An isoleucine near the start of the target chain lay in the thick of this site, ringed by the binder's loops and framework. The target was a DUF721 domain-containing protein from the Bacteroidota/Chlorobiota group, possibly just one domain of it, and the binder was a nanobody of 118 residues.

Target sequence: MLSGFKSIKEVFENEPKLRGIRSVVKESLAVYDFFIIFPEFKKAVIPQKVEKKRLFLKIENPVWRNELKFKETEIVKKINSHFKTEIIKWIKFIS

Starting nanobody: QVQLVESGGGLVQPGGSLRLSCVDSRSFSYYYTRNWYRQAPGKERELVAALFLGGLTIYADSVKGRFTISRDNAKNTVYLQMRDLKPEDTAVYYCNLFDFVTLDDGPWGQGTQVTVSS

All structures and outcomes here came from computation, and none was measured. Residues are numbered sequentially along each chain, not by an antibody scheme.

That isoleucine, target Ile8, belonged to a largely nonpolar helical surface that continued through Phe12, Leu18, Ile21, Val25 and Leu29. The nanobody covered it with its three binding loops, CDR1, CDR2 and CDR3, while its framework lay against the target's N-terminal stretch. Each trial made substitutions in the running best, initially the starting nanobody, and was compared with it.

Trial 1 made Tyr30His/Tyr31Phe/Asn35Glu in CDR1. Binder Tyr30 had rested on target Leu29, Tyr32 and Asp33, Tyr31 on target Leu29 and Phe83, and Asn35 on target Ile8. The variant ranked lower. It yielded no reliable pose, so any reason is tentative, but a charged glutamate beside the nonpolar target Ile8 may have been costly.

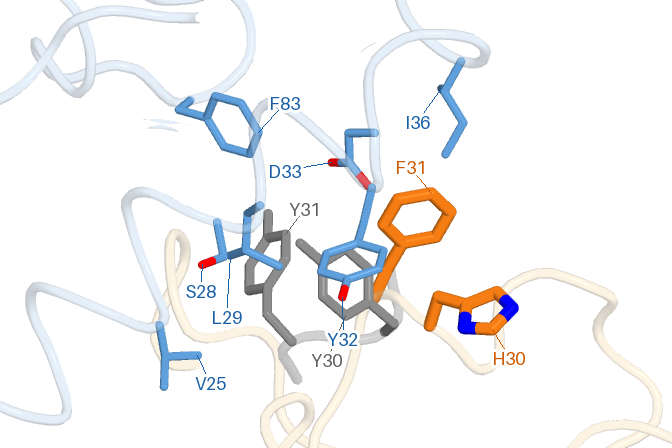
Tyr30His and Tyr31Phe near target Leu29, Tyr32, Asp33 and Phe83, with old side chains in gray, new ones in orange and target residues in blue. The close-ups each come from a single predicted structure, whose polar contacts are dashed; the discussion ignores those that don't recur across predictions.

Trial 2, Tyr30Trp/Ile58Leu, changed the same CDR1 tyrosine and a CDR2 isoleucine that only grazed target Val11. The pair was predicted to be beneficial and became the running best. Trp30 spread across target Val25, Ser28, Leu29 and Tyr32 and hydrogen-bonded to Asp33, while Leu58 met target Leu2. An indole offers both a broad face and a hydrogen-bond donor, which plausibly suited this partly polar helix, though either substitution could have contributed.

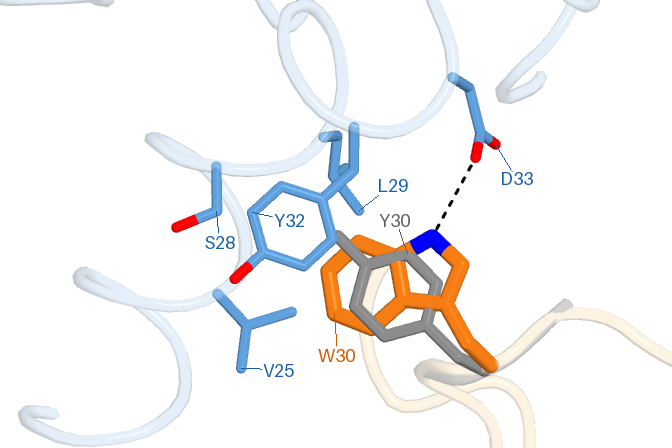
Tyr30Trp beside target Val25, Ser28, Leu29, Tyr32 and Asp33.

In trial 3 the substitutions were Leu56Ile/Phe100Ile. Leu56, in CDR2, had brushed target Leu18 and Ile21; Phe100, in CDR3, had covered target Phe12, Leu18, Ile21 and Arg22. This design ranked lower. Ile56 settled on target Leu18, and Ile100 touched target Phe12 and Val25 while keeping the backbone hydrogen bond to Arg22. The smaller side chain probably left part of the ring's patch unfilled.

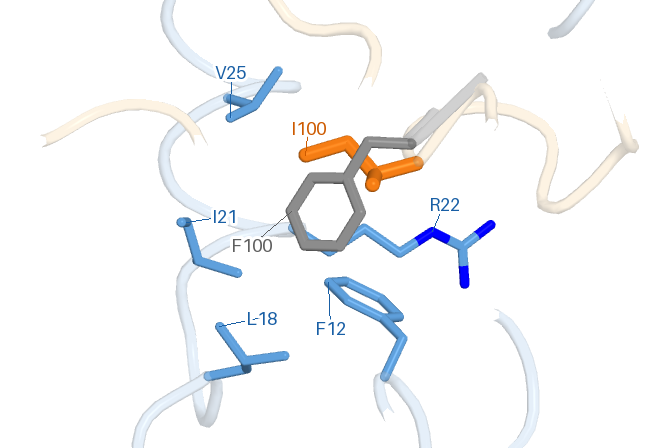
Phe100Ile among target Phe12, Leu18, Ile21, Arg22 and Val25.

Trial 4 repeated that pair within Phe52Leu/Leu56Ile/Phe100Ile, also replacing a CDR2 ring that had leaned on target Ile8 and Leu18. The trio ranked higher and was carried forward as the running best. Leu52 now touched target Phe12, as did binder Thr33, Phe98 and Ile100, and the framework's Leu47 gained a backbone hydrogen bond with target Lys6. Only Phe52Leu separated this design from trial 3, so it made the difference in this background, perhaps by letting the loops close around target Phe12.

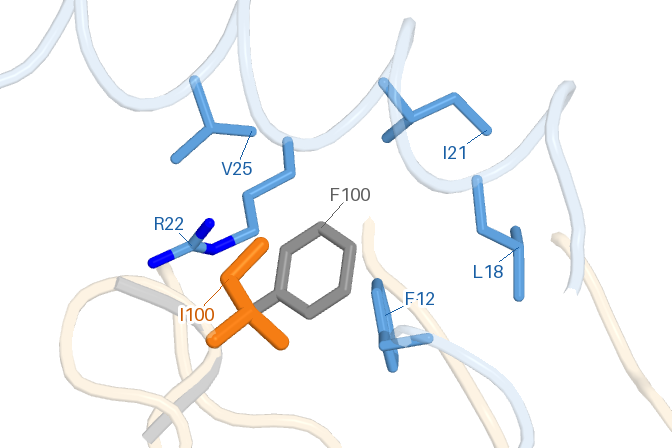
Phe100Ile with target Phe12, Arg22, Val25 and their neighbors.

Trial 5 placed Leu53Pro/Gly55Asp in CDR2, where Leu53 touched target Val25 and Gly55 had no lasting contact. The change was predicted to be neutral, and the running best stayed. Proline still reached target Val25 and the aspartate remained off the interface, suggesting that a compact nonpolar side chain sufficed at position 53.

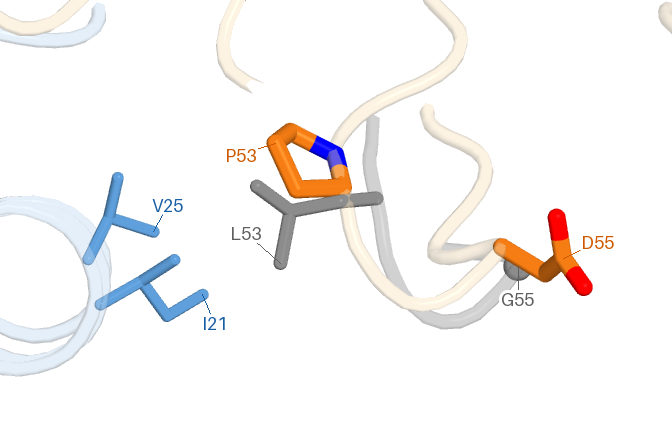
Leu53Pro and Gly55Asp near target Ile21 and Val25.

Leu58Phe/Thr102Asp, in trial 6, replaced the binder's contacts with target Leu2 and Thr85, respectively. It ranked far lower. Phe58 reached target Leu2, Phe5 and Val11, but binder Leu47 lost target Leu2, and Asp102 merely skimmed target Phe83. The ring may have crowded its neighbor, or the new charge may have been poorly placed; a wider reach did not ensure a better fit.

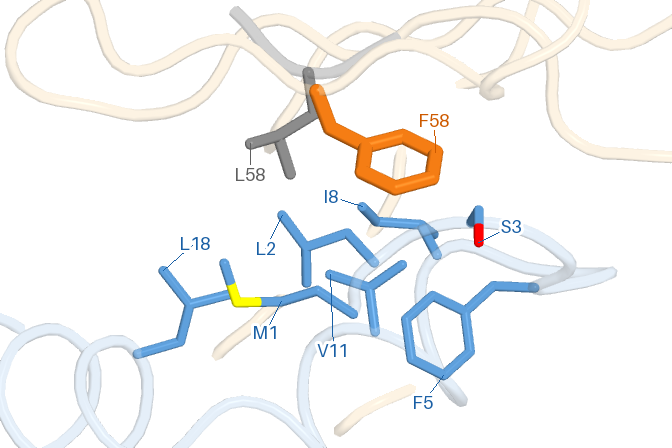
Leu58Phe near target Leu2, Phe5 and Val11.

Trial 7 combined Tyr32Ile/Thr33Ser/Leu53Pro. The binder's Tyr32 had no steady partner, whereas Thr33 touched target Phe12 and Leu53 target Val25. The ranking was about level with the running best, which was retained. Ile32 stayed clear of the target, Pro53 kept target Val25, and Ser33 only grazed target Ile8, so the threonine's packing seemed dispensable.

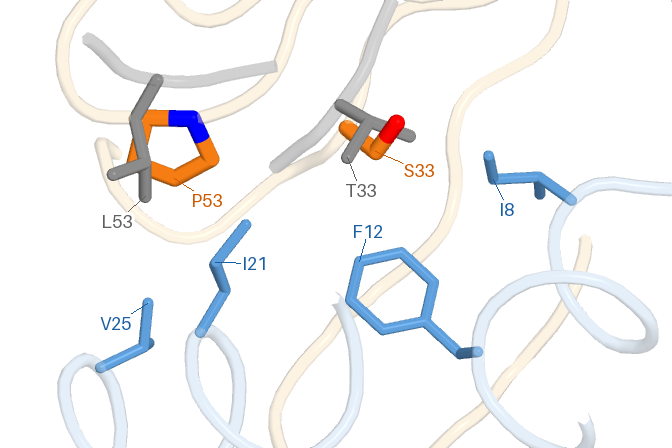
Thr33Ser and Leu53Pro with target Ile8, Phe12, Ile21 and Val25.

For trial 8, Leu52Phe/Ile100Val/Thr102Arg altered two binder residues on target Phe12 and one on target Thr85. The prediction was strongly deleterious. Phe52 touched target Ile8, Val11, Phe12 and Leu18, Val100 lost the backbone bond to target Arg22, and Arg102 hydrogen-bonded to target Tyr32. Binder Trp30 meanwhile came away from target Val25, Leu29 and Tyr32, suggesting that the new contacts came at the price of a shifted pose.

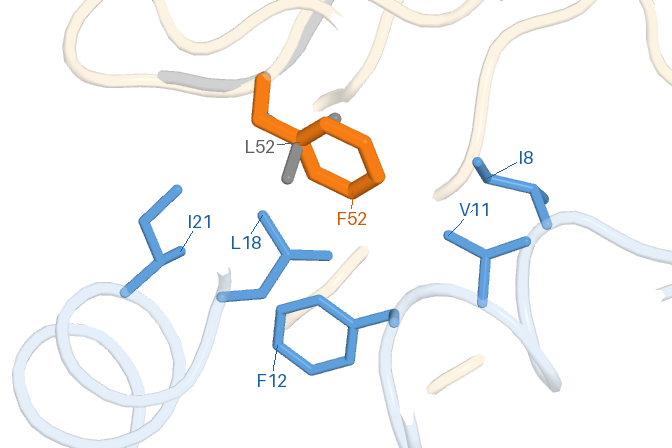
Leu52Phe among target Ile8, Val11, Phe12 and Leu18, with the old binder laid onto the new pose.

Trial 9 introduced Leu52Met/Ile100Met/Val101Tyr. Leu52 and Ile100 had shared target Phe12, and Val101 had lain on target Leu29. The result ranked far lower. Both methionines kept target Phe12, and Tyr101 added target Lys26, Thr85 and Ile87. The contacts did not explain the drop, although flexible methionines can be costly to hold in place.

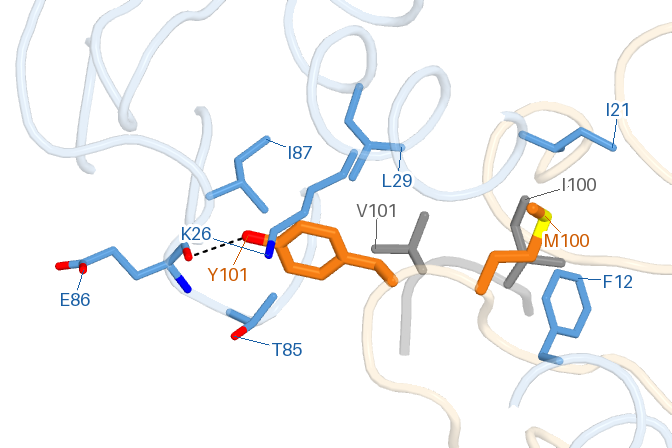
Ile100Met and Val101Tyr near target Phe12, Ile21, Lys26, Leu29, Thr85 and Ile87.

Trial 10 was Phe28Pro/Leu53Pro/Gly55Asp, in which only Leu53 had a steady partner, target Val25. It was predicted to be neutral and was not kept. Pro53 preserved that contact, and Pro28 and Asp55 made none, which probably accounted for their tolerance.

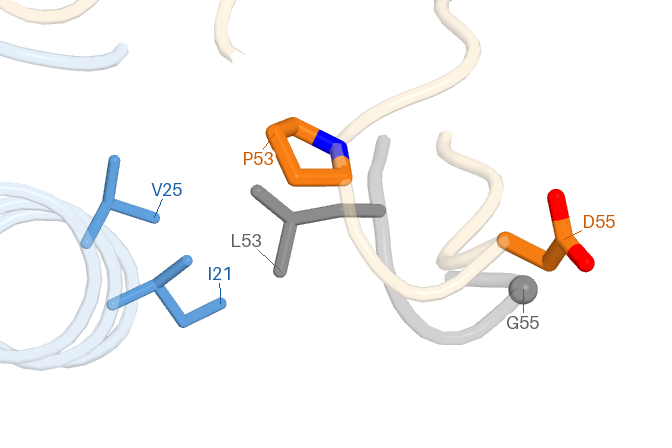
Leu53Pro and Gly55Asp beside target Ile21 and Val25.

With Tyr31Trp/Leu52Val/Leu58Thr, trial 11 changed the binder's contacts with target Leu29 and Phe83, with Phe12, and with Leu2, in that order. The design ranked lower. Trp31 and Val52 kept their predecessors' partners, but Thr58 no longer held the target. Losing the nonpolar contact with target Leu2 was the most visible candidate for the cost.

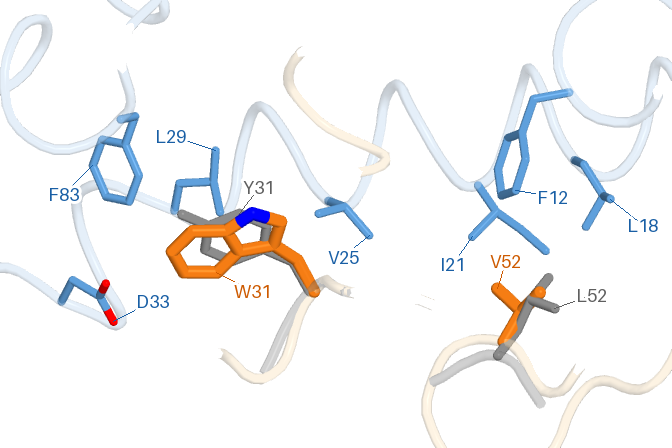
Tyr31Trp and Leu52Val with target Phe12, Leu29 and Phe83.

Trial 12 paired Thr33Ser/Asp104Glu, the threonine having touched target Phe12 and the CDR3 aspartate nothing consistently. The ranking barely moved, leaving the running best in place. Ser33 brushed target Ile8 and Phe12, and Glu104 stayed unengaged. As in trial 7, the threonine's methyl group appeared to matter little.

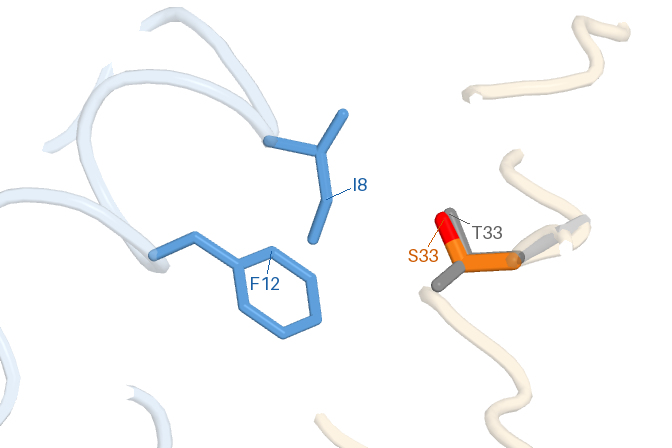
Thr33Ser near target Ile8 and Phe12.

In trial 13, Thr33Tyr/Ile100Gln replaced two binder residues on target Phe12, the isoleucine also contacting target Val25 and Arg22. These were predicted to be strongly deleterious. No dependable pose emerged. Tyrosine may have been too large for a place that accepted serine and threonine, and glutamine too polar for its surroundings.

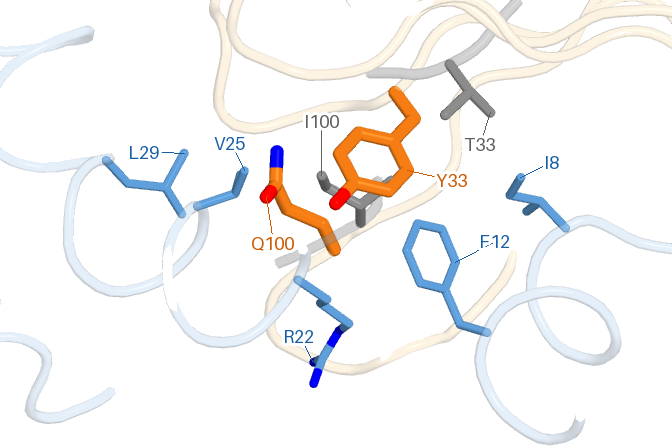
Thr33Tyr and Ile100Gln with target Ile8, Phe12, Arg22 and Val25.

Trial 14, Phe28Pro/Trp30Tyr/Leu58Ile, changed the unengaged Phe28 and restored the starting residues in place of Trp30, on the target helix from Val25 to Asp33, and Leu58, on target Leu2. It ranked far lower. Ile58 still met target Leu2, but Tyr30 held only target Val25 and Tyr32, with no hydrogen bond to Asp33. Since Phe28Pro had been tolerated in trial 10, this pointed toward the tryptophan, without isolating it from Leu58.

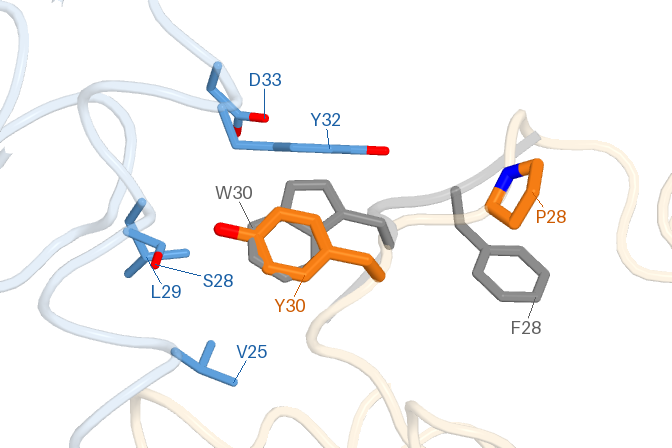
Trp30Tyr and Phe28Pro near target Val25, Ser28, Leu29, Tyr32 and Asp33.

Trial 15 made Leu58Tyr/Phe98Gln, removing the leucine on target Leu2 and a CDR3 ring that spanned target Ile8, Lys9 and Phe12. A strongly deleterious effect was predicted. Tyr58 lay on target Phe5 and Val11 instead, Gln98 retained only target Ile8, and binder Asn35 lost that same residue. Nonpolar cover over target Ile8 and Phe12 had probably thinned.

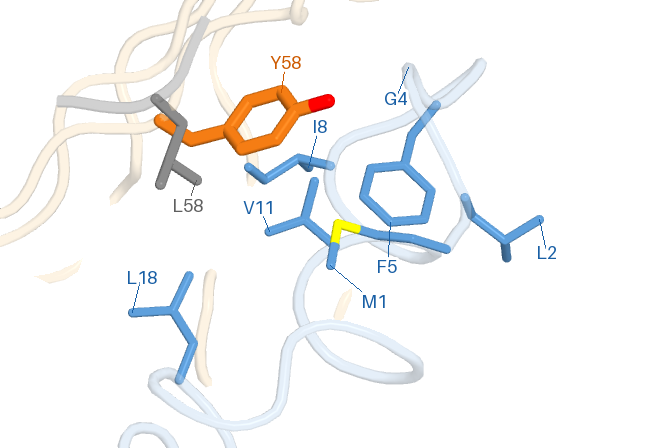
Leu58Tyr near target Leu2, Phe5 and Val11.

Phe98Tyr/Val101Glu, in trial 16, changed that same ring along with the valine that touched target Leu29 and bonded through its backbone to target Arg22. The variant ranked far lower, and its pose was too uncertain to read. Either a hydroxyl or a carboxylate could have been hard to bury against these nonpolar partners.

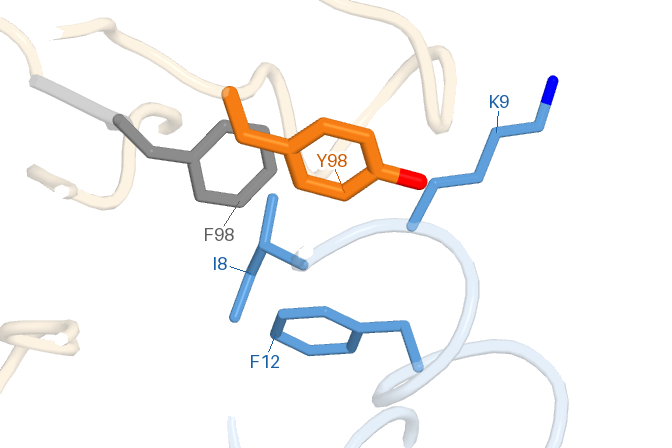
Phe98Tyr beside target Ile8, Lys9 and Phe12.

Trial 17 brought together Ile56Val/Leu58Asp/Phe98Pro. Ile56 had grazed target Ile21, Leu58 had met target Leu2, and Phe98 had covered target Ile8, Lys9 and Phe12. The combination was predicted to be strongly deleterious. Without a reliable pose the cause remained open, though aspartate put charge at a nonpolar contact and proline both removed a ring's broad face and constrained the backbone.

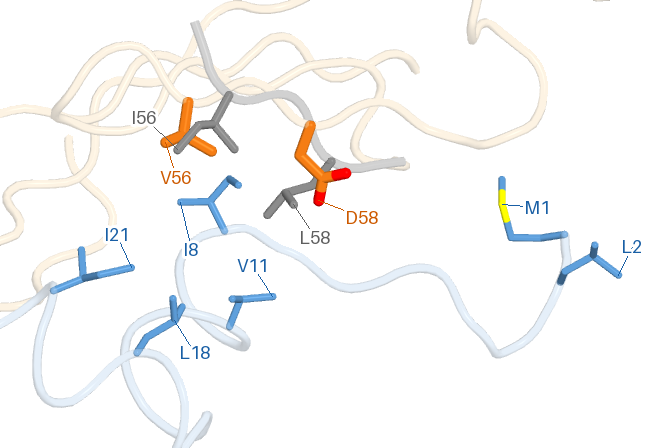
Ile56Val and Leu58Asp near target Leu2, Val11, Leu18 and Ile21.

In trial 18, Tyr31His/Tyr59Phe replaced one tyrosine on target Leu29 and Phe83 and another, in CDR2, that skimmed target Met1 and Leu2. This ranked far lower. Phe59 behaved as before, while His31 added target His82 and a hydrogen bond to target Asp33. Binder Trp30, however, lost target Val25 and Leu29 and now bonded to Asp33 through backbone instead, so the histidine may have displaced a more valuable neighbor.

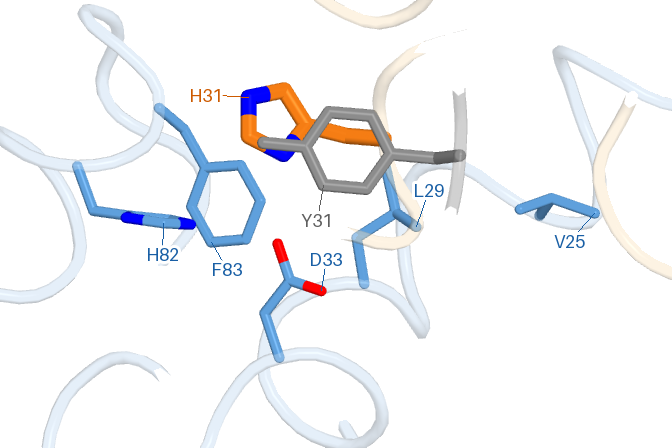
Tyr31His with target Leu29, Asp33, His82 and Phe83.

Trial 19 applied Leu52His/Phe98Ser to two binder residues that both touched target Phe12, the phenylalanine also reaching target Ile8 and Lys9. The pair was predicted to be strongly deleterious and gave no trustworthy pose. Polar side chains were presumably poor partners for this hydrophobic patch.

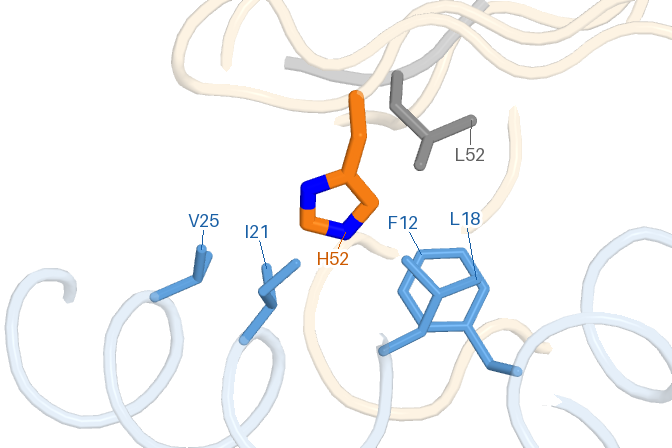
Leu52His near target Phe12, Leu18, Ile21 and Val25.

The overall best was the design from trial 4, carrying Tyr30Trp/Phe52Leu/Leu56Ile/Ile58Leu/Phe100Ile. It ranked far higher than the start, and its predicted interface was moderately confident.

Final nanobody: QVQLVESGGGLVQPGGSLRLSCVDSRSFSWYYTRNWYRQAPGKERELVAALLLGGITLYADSVKGRFTISRDNAKNTVYLQMRDLKPEDTAVYYCNLFDIVTLDDGPWGQGTQVTVSS

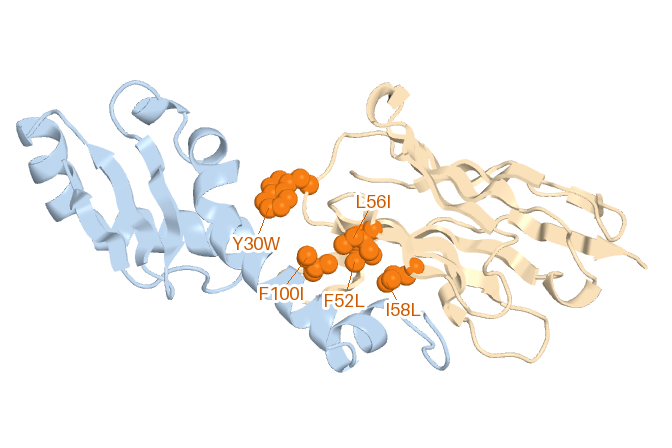
The whole final complex, with the target in pale blue, the binder in pale orange and side chains that differ from the start as orange spheres.

Against this target, the predictions favored closely fitted nonpolar side chains around target Ile8 and Phe12: leucine at binder position 52, isoleucine at 100 when paired with it, and phenylalanine at 98. They favored tryptophan at 30, lying along the target helix and bonding to Asp33, with Tyr31 beside it on target Leu29 and Phe83, and leucine at 58 against target Leu2. Hydrogen bonds from the backbone of binder residues 100 and 101 to target Arg22, and from framework Tyr37 and Leu47 to the target's N-terminal backbone, completed the interface. Small side chains served at 33, proline served at 53, and the noncontacting positions 28, 32, 55 and 104 accepted the changes tried.

Because substitutions came in groups, the warnings are inferences. The predictions disfavored designs with polar or charged residues at binder positions 52, 58, 98, 100 or 101, aromatic rings at 33 or 58, or charge at 102, and those whose new contacts pulled Trp30 off the target helix.